# Substitutions in a nanobody against a bacterial MscS C-terminal domain

This site asked a binder to cover exposed hydrocarbon while accommodating charged groups right beside it. On the target, the C-terminal domain of a bacterial MscS mechanosensitive ion channel protein, phenylalanines and leucines lay among lysines, arginines and glutamates, which are costly to strip of water without a polar partner. All structures and effects described here came from prediction, and real binding may differ.

Target sequence: MPNGEIKVASNLSKFFARVNLNIGIAYNSDLEKVIRVVNKVGNQLAEDKNWKEMIIKPLQFLRVDDFGDSAIIIKILGETKPIKQWDVAGEFRKRLKIAFDKNGIEIPFPQRVIHQAE

Starting nanobody: QVQLQESGGGLVQPGGSLTLSCAASGYTSSIDYMGWFRQAPGKENEGVAAISVDSGYATYADSVKGRFTISRDNAKDTVYLRMNSLKPEDTAIYYCASLIFDRRRIGYYPYWGQGTQVTVSS

Folding the sequences together gives this model.
């Protein structure tokens, strides 16, 4: 076994980078549709000839991460070559927004609970 | 659990070649990456090369680019490191590693082999 404690995390960052996104969706969203749309966008980006060389693992839905104040928070993960994660994440967000609009999936605005007459 | 067995190390002259192999056994269906790390006496563990099981994407440390090639035999759960143009500074214990994604921690957990010695000396 390697001498001393293994510095796996620092060595791995030289080989690949992780894209780790939290995206909010409306509470009334159809989660099965959201998953399909997210995964389709991720796969299409990873197959795009202008982007595929940067992507090691396509961005895919991982789980519902939280029930926030105004939104269900979903987690999306993917992997890229080092230093490409920001460009890939940006393009994915752009394509995801377009796909959400086409499929009627809402990214909600923050909302506050207002107590009236009580 | 994953078990890894390296082989192919030895003594070689500068400029020579060696090929290391690493056979994985046990619960291998969850392995995301396989790779090679090395540790020279008194030095920290350093990544040498890694390959993605699904895509075949291979990456290398700068110090070995153009000299080393990692490859994988999907049918045998075996990775190879072909080392050409070996230099005295390549002398180290070479460890095979398999990386399995942990969804809860959102990170990779490594399983290590026993290591195989590579010595490059005149």
């Amino acid at each position: 076994m390697p001498n001393g404690e293994i510095k796996v995390a620092s060595n791995l960052s030289k080989f690949f980078a992780r894209v780790n996104l939290n995206i909010g969706i409306a509470y009334n969203s159809d989660l099965e549709k959201v998953i399909r749309v997210v995964n389709k966008v991720g796969n299409q980006l990873a197959e795009d000839k202008n982007w595929k060389e940067m992507i090691i693992k396509p961005l895919q839905f991982l789980r519902v991460d939280d029930f926030g104040d105004s939104a269900i928070i979903i987690k999306i993960l993917g992997e890229t070559k080092p230093i490409k994660q920001w460009d890939v994440a940006g393009e994915f967000r752009k394509r995801l927004k377009i796909a959400f609009d086409k499929n009627g999936i809402e990214i909600p605005f923050p909302q506050r609970v207002i107590h009236q007459a009580e | 659990q994953v078990q890894l067995q390296e082989s192919g190390g030895g003594l070689v002259q500068p400029g020579g070649s060696l090929t290391l192999s690493c056979a994985a056994s046990g619960y291998t269906s969850s392995i995301d990456y396989m790779g090679w790390f090395r540790q020279a006496p008194g030095k920290e563990n350093e990544g040498v090369a890694a390959i993605s099981v699904d895509s075949g994407y291979a990456t290398y440390a700068d110090s070995v680019k153009g000299r080393f090639t990692i490859s994988r035999d999907n049918a045998k759960d075996t990775v190879y490191l072909r080392m050409n143009s070996l230099k005295p500074e390549d002398t180290a214990i070479y460890y095979c590693a398999s990386l399995i994604f942990d969804r809860r921690r959102i990170g990779y957990y490594p399983y290590w082999g026993q290591g195989t010695q590579v010595t490059v000396s005149s």

Numbering runs sequentially along each chain and follows no antibody scheme. Each variant was made from and compared with the template, the best design up to that point.

## Tyrosine 33 to aspartate

Following tyrosine 33 to aspartate, the complex showed greatly impaired predicted binding. In CDR1, the tyrosine had rested against target Phe16 and Lys57 and hydrogen-bonded to Glu79. The variant could not be placed reliably, plausibly because aspartate removed the ring and brought negative charge toward that glutamate.

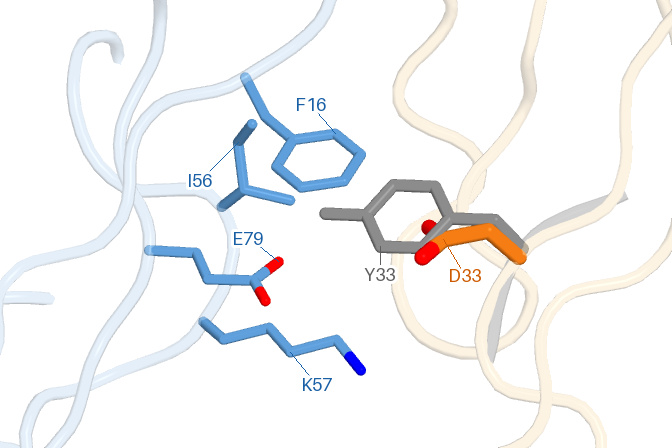
Tyrosine 33 to aspartate, overlaid on the earlier pose near Phe16, Lys57 and Glu79, with the old side chain gray, the new one orange and target residues blue. Each close-up shows one of several predicted models, with close polar atoms joined by dashes; the description keeps to bonds found in a majority of the models.

## Alanine 50 to glycine, serine 52 to arginine

Predicted binding after alanine 50 to glycine and serine 52 to arginine was much weaker. In CDR2, the alanine had touched target Phe15 and the serine had grazed Ile56. No dependable pose emerged; the lost methyl group or the bulky new cation could have been responsible.

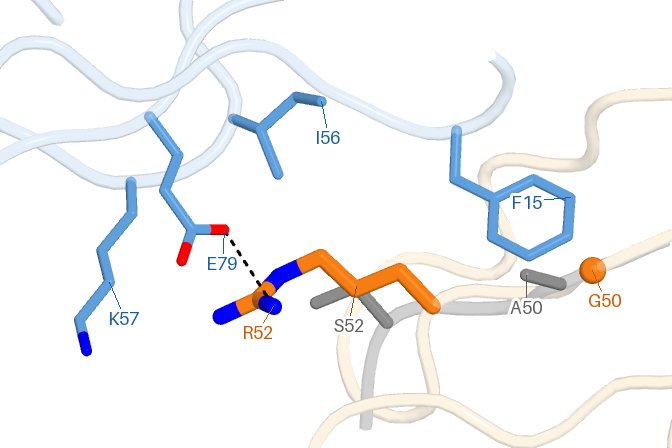
Alanine 50 to glycine and serine 52 to arginine, near target Phe15, Ile56 and Lys57.

## Tyrosines 33 and 108 to arginine

With tyrosines 33 and 108 both changed to arginine, binding was expected to be far poorer. Like Tyr33, the binder's CDR3 Tyr108 had contacted target Phe16, Lys57 and Glu79, hydrogen-bonding to the last two. The variant's placement was uncertain. Arginines might suit the glutamate, but they removed two rings and added positive charge near the lysine.

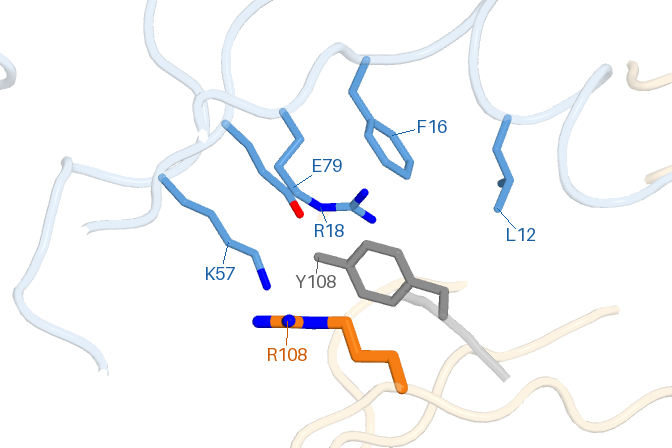
Tyrosine 108 to arginine, overlaid on the earlier pose near target Phe16, Lys57 and Glu79.

## Phenylalanine 101 to tryptophan, tyrosine 108 to lysine

In modelled binding, phenylalanine 101 to tryptophan with tyrosine 108 to lysine was a step backward. The CDR3 phenylalanine had leaned on target Leu77, where tryptophan would need more room, and lysine offered no ring to cover target Phe16. Without a trustworthy pose, neither explanation could be checked.

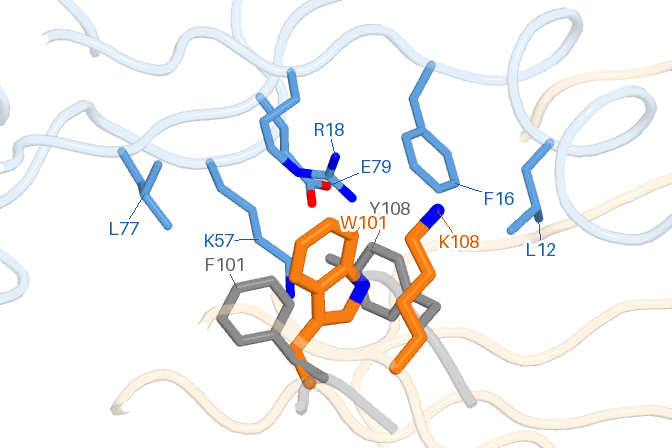
Phenylalanine 101 to tryptophan and tyrosine 108 to lysine, overlaid on the earlier pose near target Phe16, Leu77 and Glu79.

## Isoleucine 106 to tryptophan, tyrosine 108 to leucine

Isoleucine 106 to tryptophan with tyrosine 108 to leucine amounted to a major downgrade in predicted binding. The CDR3 isoleucine had nestled among target Arg18, Leu62, Arg63, Lys75 and Leu77. The new arrangement was unresolved, but tryptophan may have overfilled that space, and leucine could not replace the tyrosine's hydrogen bonds.

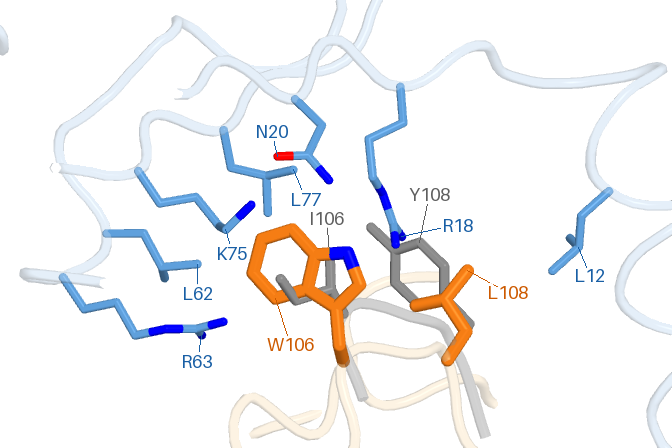
Isoleucine 106 to tryptophan and tyrosine 108 to leucine, near target Arg18, Leu62, Lys75 and Leu77.

## Tyrosine 57 to isoleucine, glycine 107 to serine

For this binder, tyrosine 57 to isoleucine with glycine 107 to serine helped predicted binding. In CDR2, isoleucine kept the tyrosine's contact with target Ile56 but left Lys81, while the CDR3 serine, like glycine, only brushed target Arg18. Binder Ser55 gained a hydrogen bond to the target's Ile56 backbone, and binder Tyr108 lost its bond to target Lys57. CDR2 may have seated better, though neither substitution was tested alone. Both entered the template.

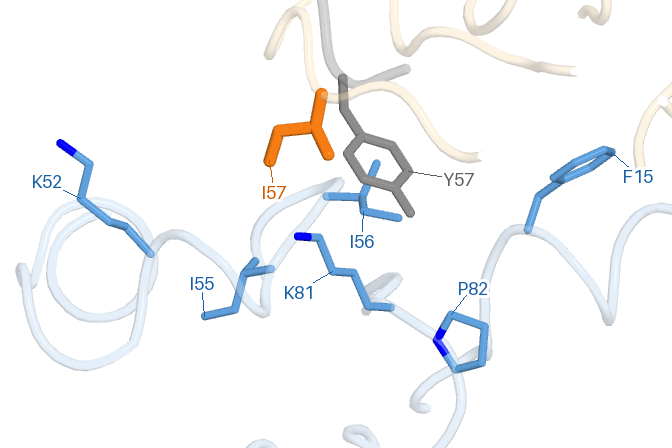
Tyrosine 57 to isoleucine, near target Ile56 and Lys81.

## Alanine 50 to leucine

Following alanine 50 to leucine, the modelled complex showed improved binding. Alanine had reached only target Phe15, whereas leucine met both Phe15 and Phe16. The longer side chain probably buried more of this aromatic patch, and it was carried forward.

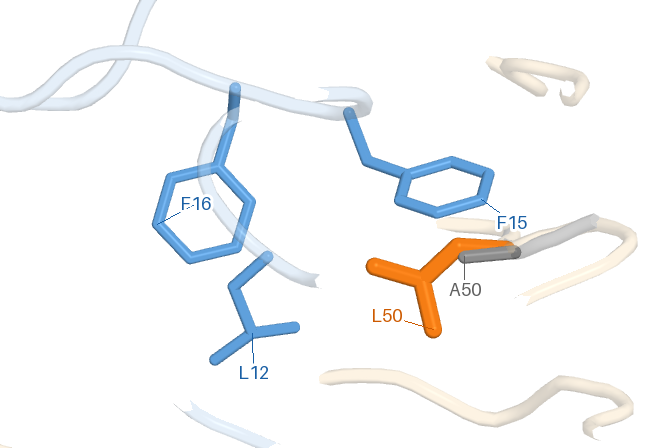
Alanine 50 to leucine, near target Leu12, Phe15 and Phe16.

## Tyrosine 33 to valine, serine 55 to methionine

Computed binding after tyrosine 33 to valine and serine 55 to methionine was weaker. Valine still touched target Phe16 but lost Ile56, Lys57 and the Glu79 hydrogen bond. Methionine traded the serine's bond to the target backbone for contact with Ala46 and Pro58. New hydrogen bonds from binder Asn45 and Ser52 apparently did not compensate.

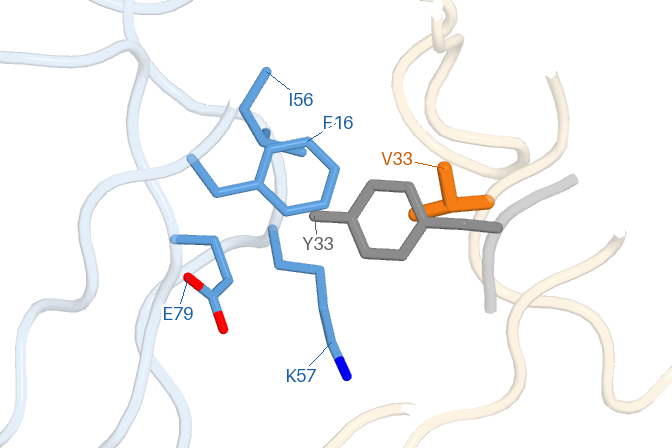
Tyrosine 33 to valine, near target Phe16, Ile56, Lys57 and Glu79.

## Phenylalanine 101 to leucine, isoleucine 106 to aspartate

With phenylalanine 101 to leucine and isoleucine 106 to aspartate, binding was expected to be far poorer. Leucine only skimmed target Leu77. Aspartate kept the backbone hydrogen bond to target Arg18 and formed a salt bridge with Arg63, but gave up the isoleucine's nonpolar contacts. The ion pair seemed a poor exchange for the packing lost at both positions.

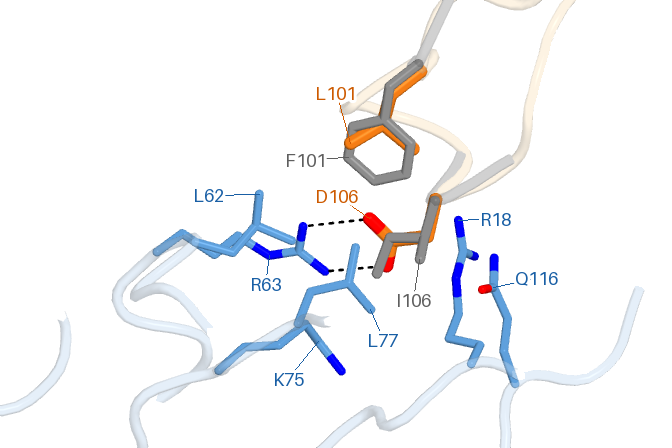
Phenylalanine 101 to leucine and isoleucine 106 to aspartate, near target Arg18, Arg63 and Leu77.

## Serine 55 to arginine, serine 107 to proline

In predicted binding, serine 55 to arginine with serine 107 to proline fell behind the template. Arginine exchanged the bond to target Ile56 for bonds to the Ala46 and Ile55 backbones and contact with Pro58. Proline remained marginal to target Arg18, and binder Tyr108 left target Leu12. The contacts gave no clear cause, though proline may have strained CDR3.

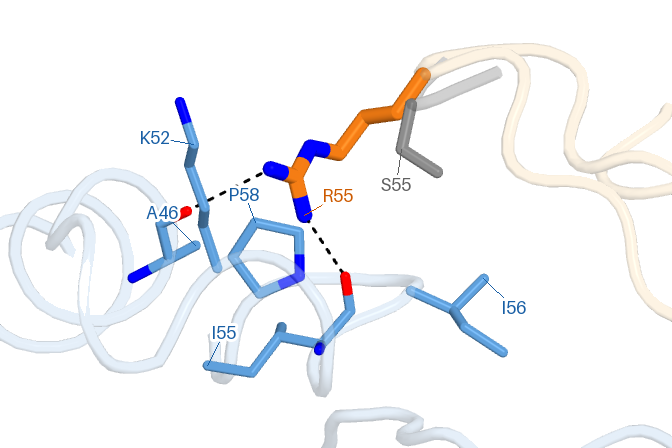
Serine 55 to arginine, near target Ala46, Ile55, Ile56 and Pro58.

## Tyrosine 33 and arginine 103 to alanine

Changing tyrosine 33 and arginine 103 to alanine was a severe downgrade to modelled binding. Binder Ala33 had no lasting hold on the target. In CDR3, Ala103 kept the backbone hydrogen bond to target Arg63 but lost the arginine's packing and hydrogen bond at Leu62. Either truncation could have contributed.

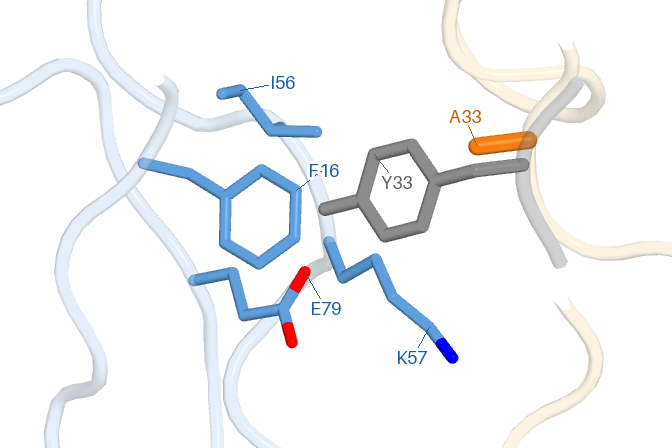
Tyrosine 33 to alanine, near target Phe16, Ile56, Lys57 and Glu79.

## Aspartate 32 to phenylalanine

For this binder, aspartate 32 to phenylalanine greatly hindered predicted binding. The CDR1 aspartate had formed a salt bridge with target Lys57, whereas phenylalanine found no stable partner. The pose shifted and binder Tyr108 lost target Leu12, so the cost may have extended beyond the ion pair.

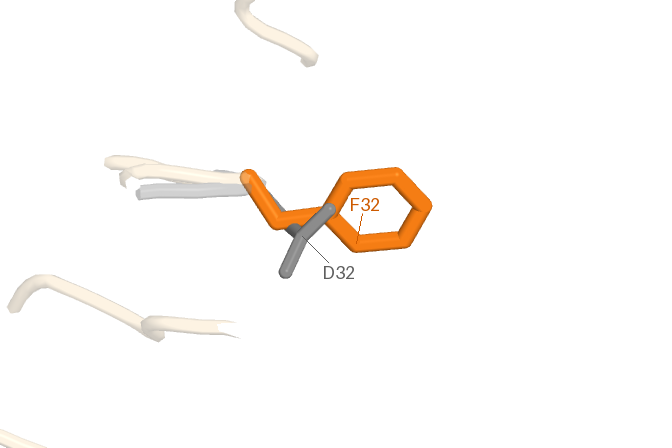
Aspartate 32 to phenylalanine, with the old binder overlaid on the new pose and no target residue near enough to draw.

## Leucine 50 to asparagine, isoleucine 106 to valine

Following leucine 50 to asparagine and isoleucine 106 to valine, the complex showed sharply impaired predicted binding. Asparagine put a polar amide against target Phe15 and missed Phe16. Valine retained target Arg18 and Leu77 but lost Leu62 and Lys75, and binder framework residues Tyr95 and Trp112 left target Pro2. Thinner nonpolar coverage was the likely cause.

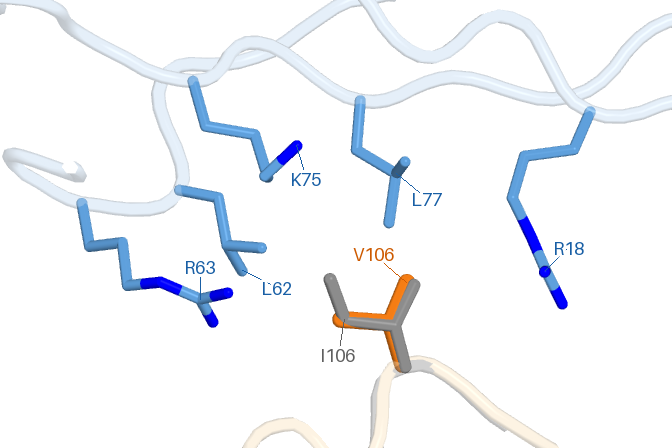
Isoleucine 106 to valine, near target Arg18, Leu62, Lys75 and Leu77.

## Leucine 50 to proline, serine 55 to threonine

Predicted binding after leucine 50 to proline and serine 55 to threonine was weaker. Threonine preserved the bond to the target's Ile56 backbone, but proline reached only Phe15 and may have distorted its own strand. A new salt bridge from binder Asp54 to target Lys57 did not offset the changes.

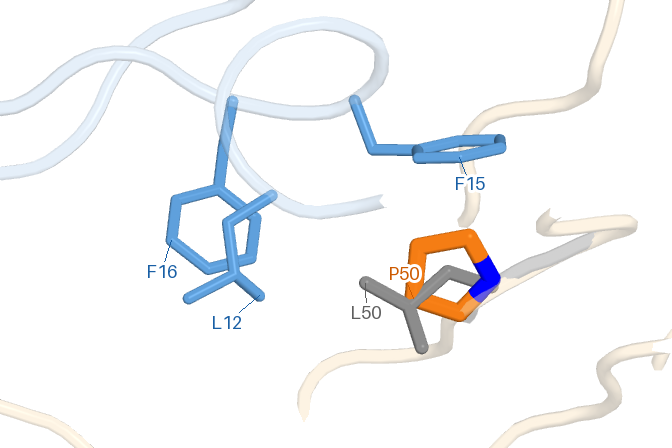
Leucine 50 to proline, near target Leu12, Phe15 and Phe16.

## Phenylalanine 101 to tyrosine, tyrosine 108 to glutamine

With phenylalanine 101 to tyrosine and tyrosine 108 to glutamine, binding was expected to be much poorer. The new tyrosine made only glancing contact with target Leu62 and Leu77. Glutamine touched target Phe16 and hydrogen-bonded to Arg18 and Glu79, but lost Leu12. Binder Asp32 also sat close to target Glu79, so repulsion may have compounded the looser packing.

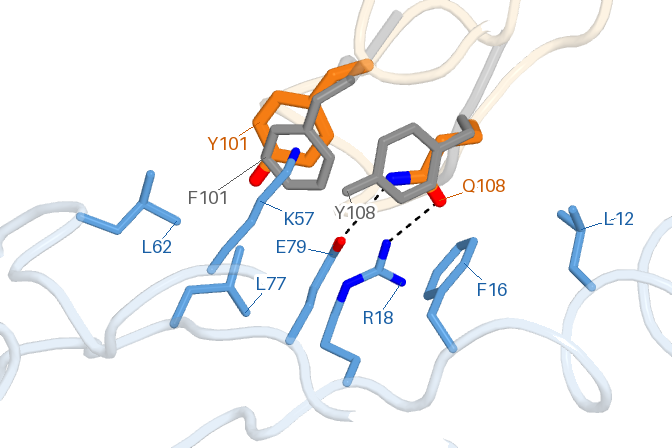
Phenylalanine 101 to tyrosine and tyrosine 108 to glutamine, near target Leu12, Arg18, Leu77 and Glu79.

## Leucine 50 to tyrosine

In computed binding, leucine 50 to tyrosine was a step back from the template. The ring met target Leu12 and Phe15 instead of Phe15 and Phe16. It may have been too large or polar to fit as leucine had.

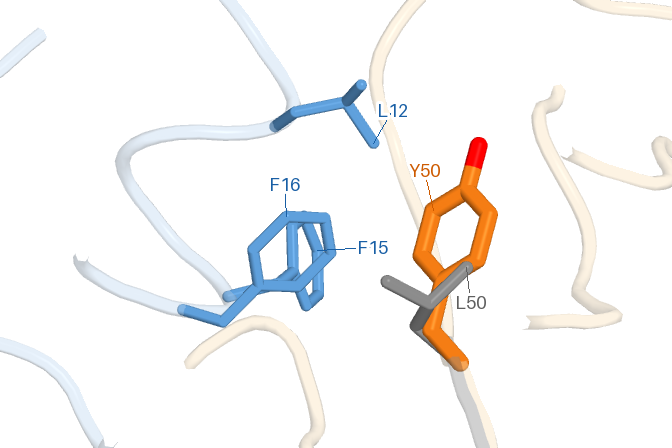
Leucine 50 to tyrosine, near target Leu12, Phe15 and Phe16.

## Tyrosine 33 to aspartate, tyrosine 109 to asparagine

Tyrosine 33 to aspartate with tyrosine 109 to asparagine was a large downgrade to predicted binding. The CDR3 Tyr109 had lain against target Glu5, and the variant had no credible pose. The aspartate alone had been enough to unsettle the starting design, so the asparagine's effect remained unknown.

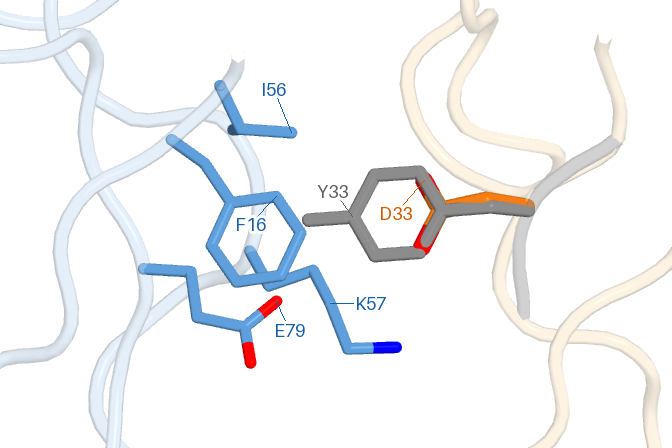
Tyrosine 33 to aspartate, overlaid on the earlier pose near target Phe16, Lys57 and Glu79.

## Serine 52 to threonine, threonine 59 to leucine

For this binder, serine 52 to threonine with threonine 59 to leucine helped predicted binding. The new threonine only brushed target Ile56. Leucine gave up a hydrogen bond to the target's Phe15 backbone but spanned Phe15 and Ile56. That nonpolar bridge may have outweighed the loss of binder Asp32's salt bridge, Ser55's hydrogen bond and Leu50's contact with target Phe16, although the substitutions were not separated. Both were kept.

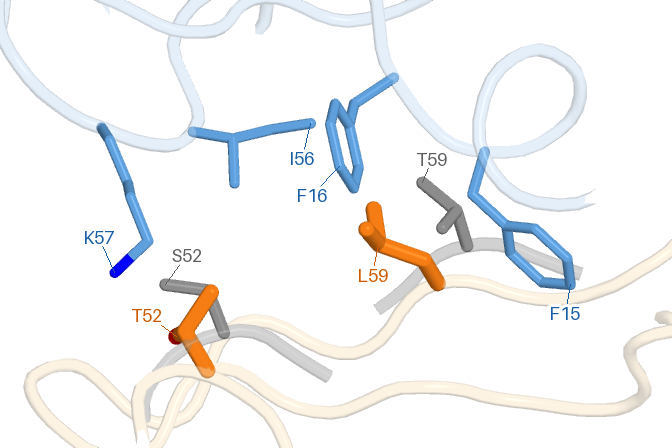
Serine 52 to threonine and threonine 59 to leucine, near target Phe15 and Ile56.

## What the target asked of a binder

The best design carried Leu50, Thr52, Ile57, Leu59 and Ser107. It had a confidently modelled interface and was predicted to bind far better than the start.

Final nanobody: QVQLQESGGGLVQPGGSLTLSCAASGYTSSIDYMGWFRQAPGKENEGVALITVDSGIALYADSVKGRFTISRDNAKDTVYLRMNSLKPEDTAIYYCASLIFDRRRISYYPYWGQGTQVTVSS

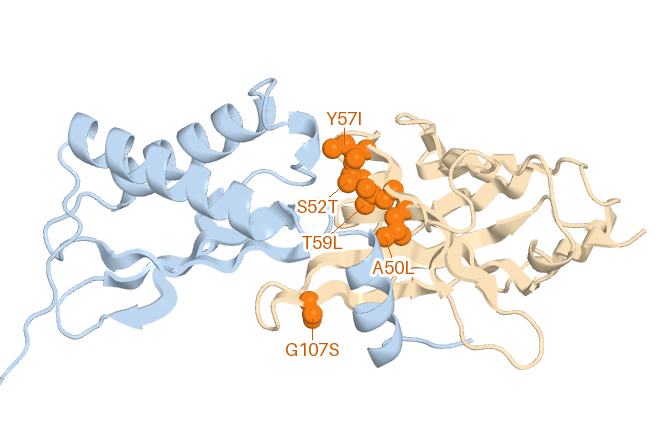
The final complex, with the target pale blue, the binder pale orange and side chains differing from the start as orange spheres.

The predictions favored medium aliphatic side chains at binder positions 50, 57 and 59, covering target Phe15 and Ile56; only Leu50's benefit was isolated. They favored keeping binder Tyr33 and Tyr108, whose rings covered target Phe16 while their hydroxyls could satisfy Glu79. Along the target's strands, they favored binder Phe101 against Leu77, Arg103 at Leu62, and Ile106 among Arg18, Leu62, Lys75 and Leu77, though these were only varied in pairs. Unchanged framework residues held target Pro2, Val8 and Asn11.

The predictions argued against putting charge in place of the central tyrosines or Ile106, against a ring at binder position 32 or 50, and against long side chains at 55, the last on paired evidence only. Added salt bridges and hydrogen bonds did not rescue variants that gave up close nonpolar packing.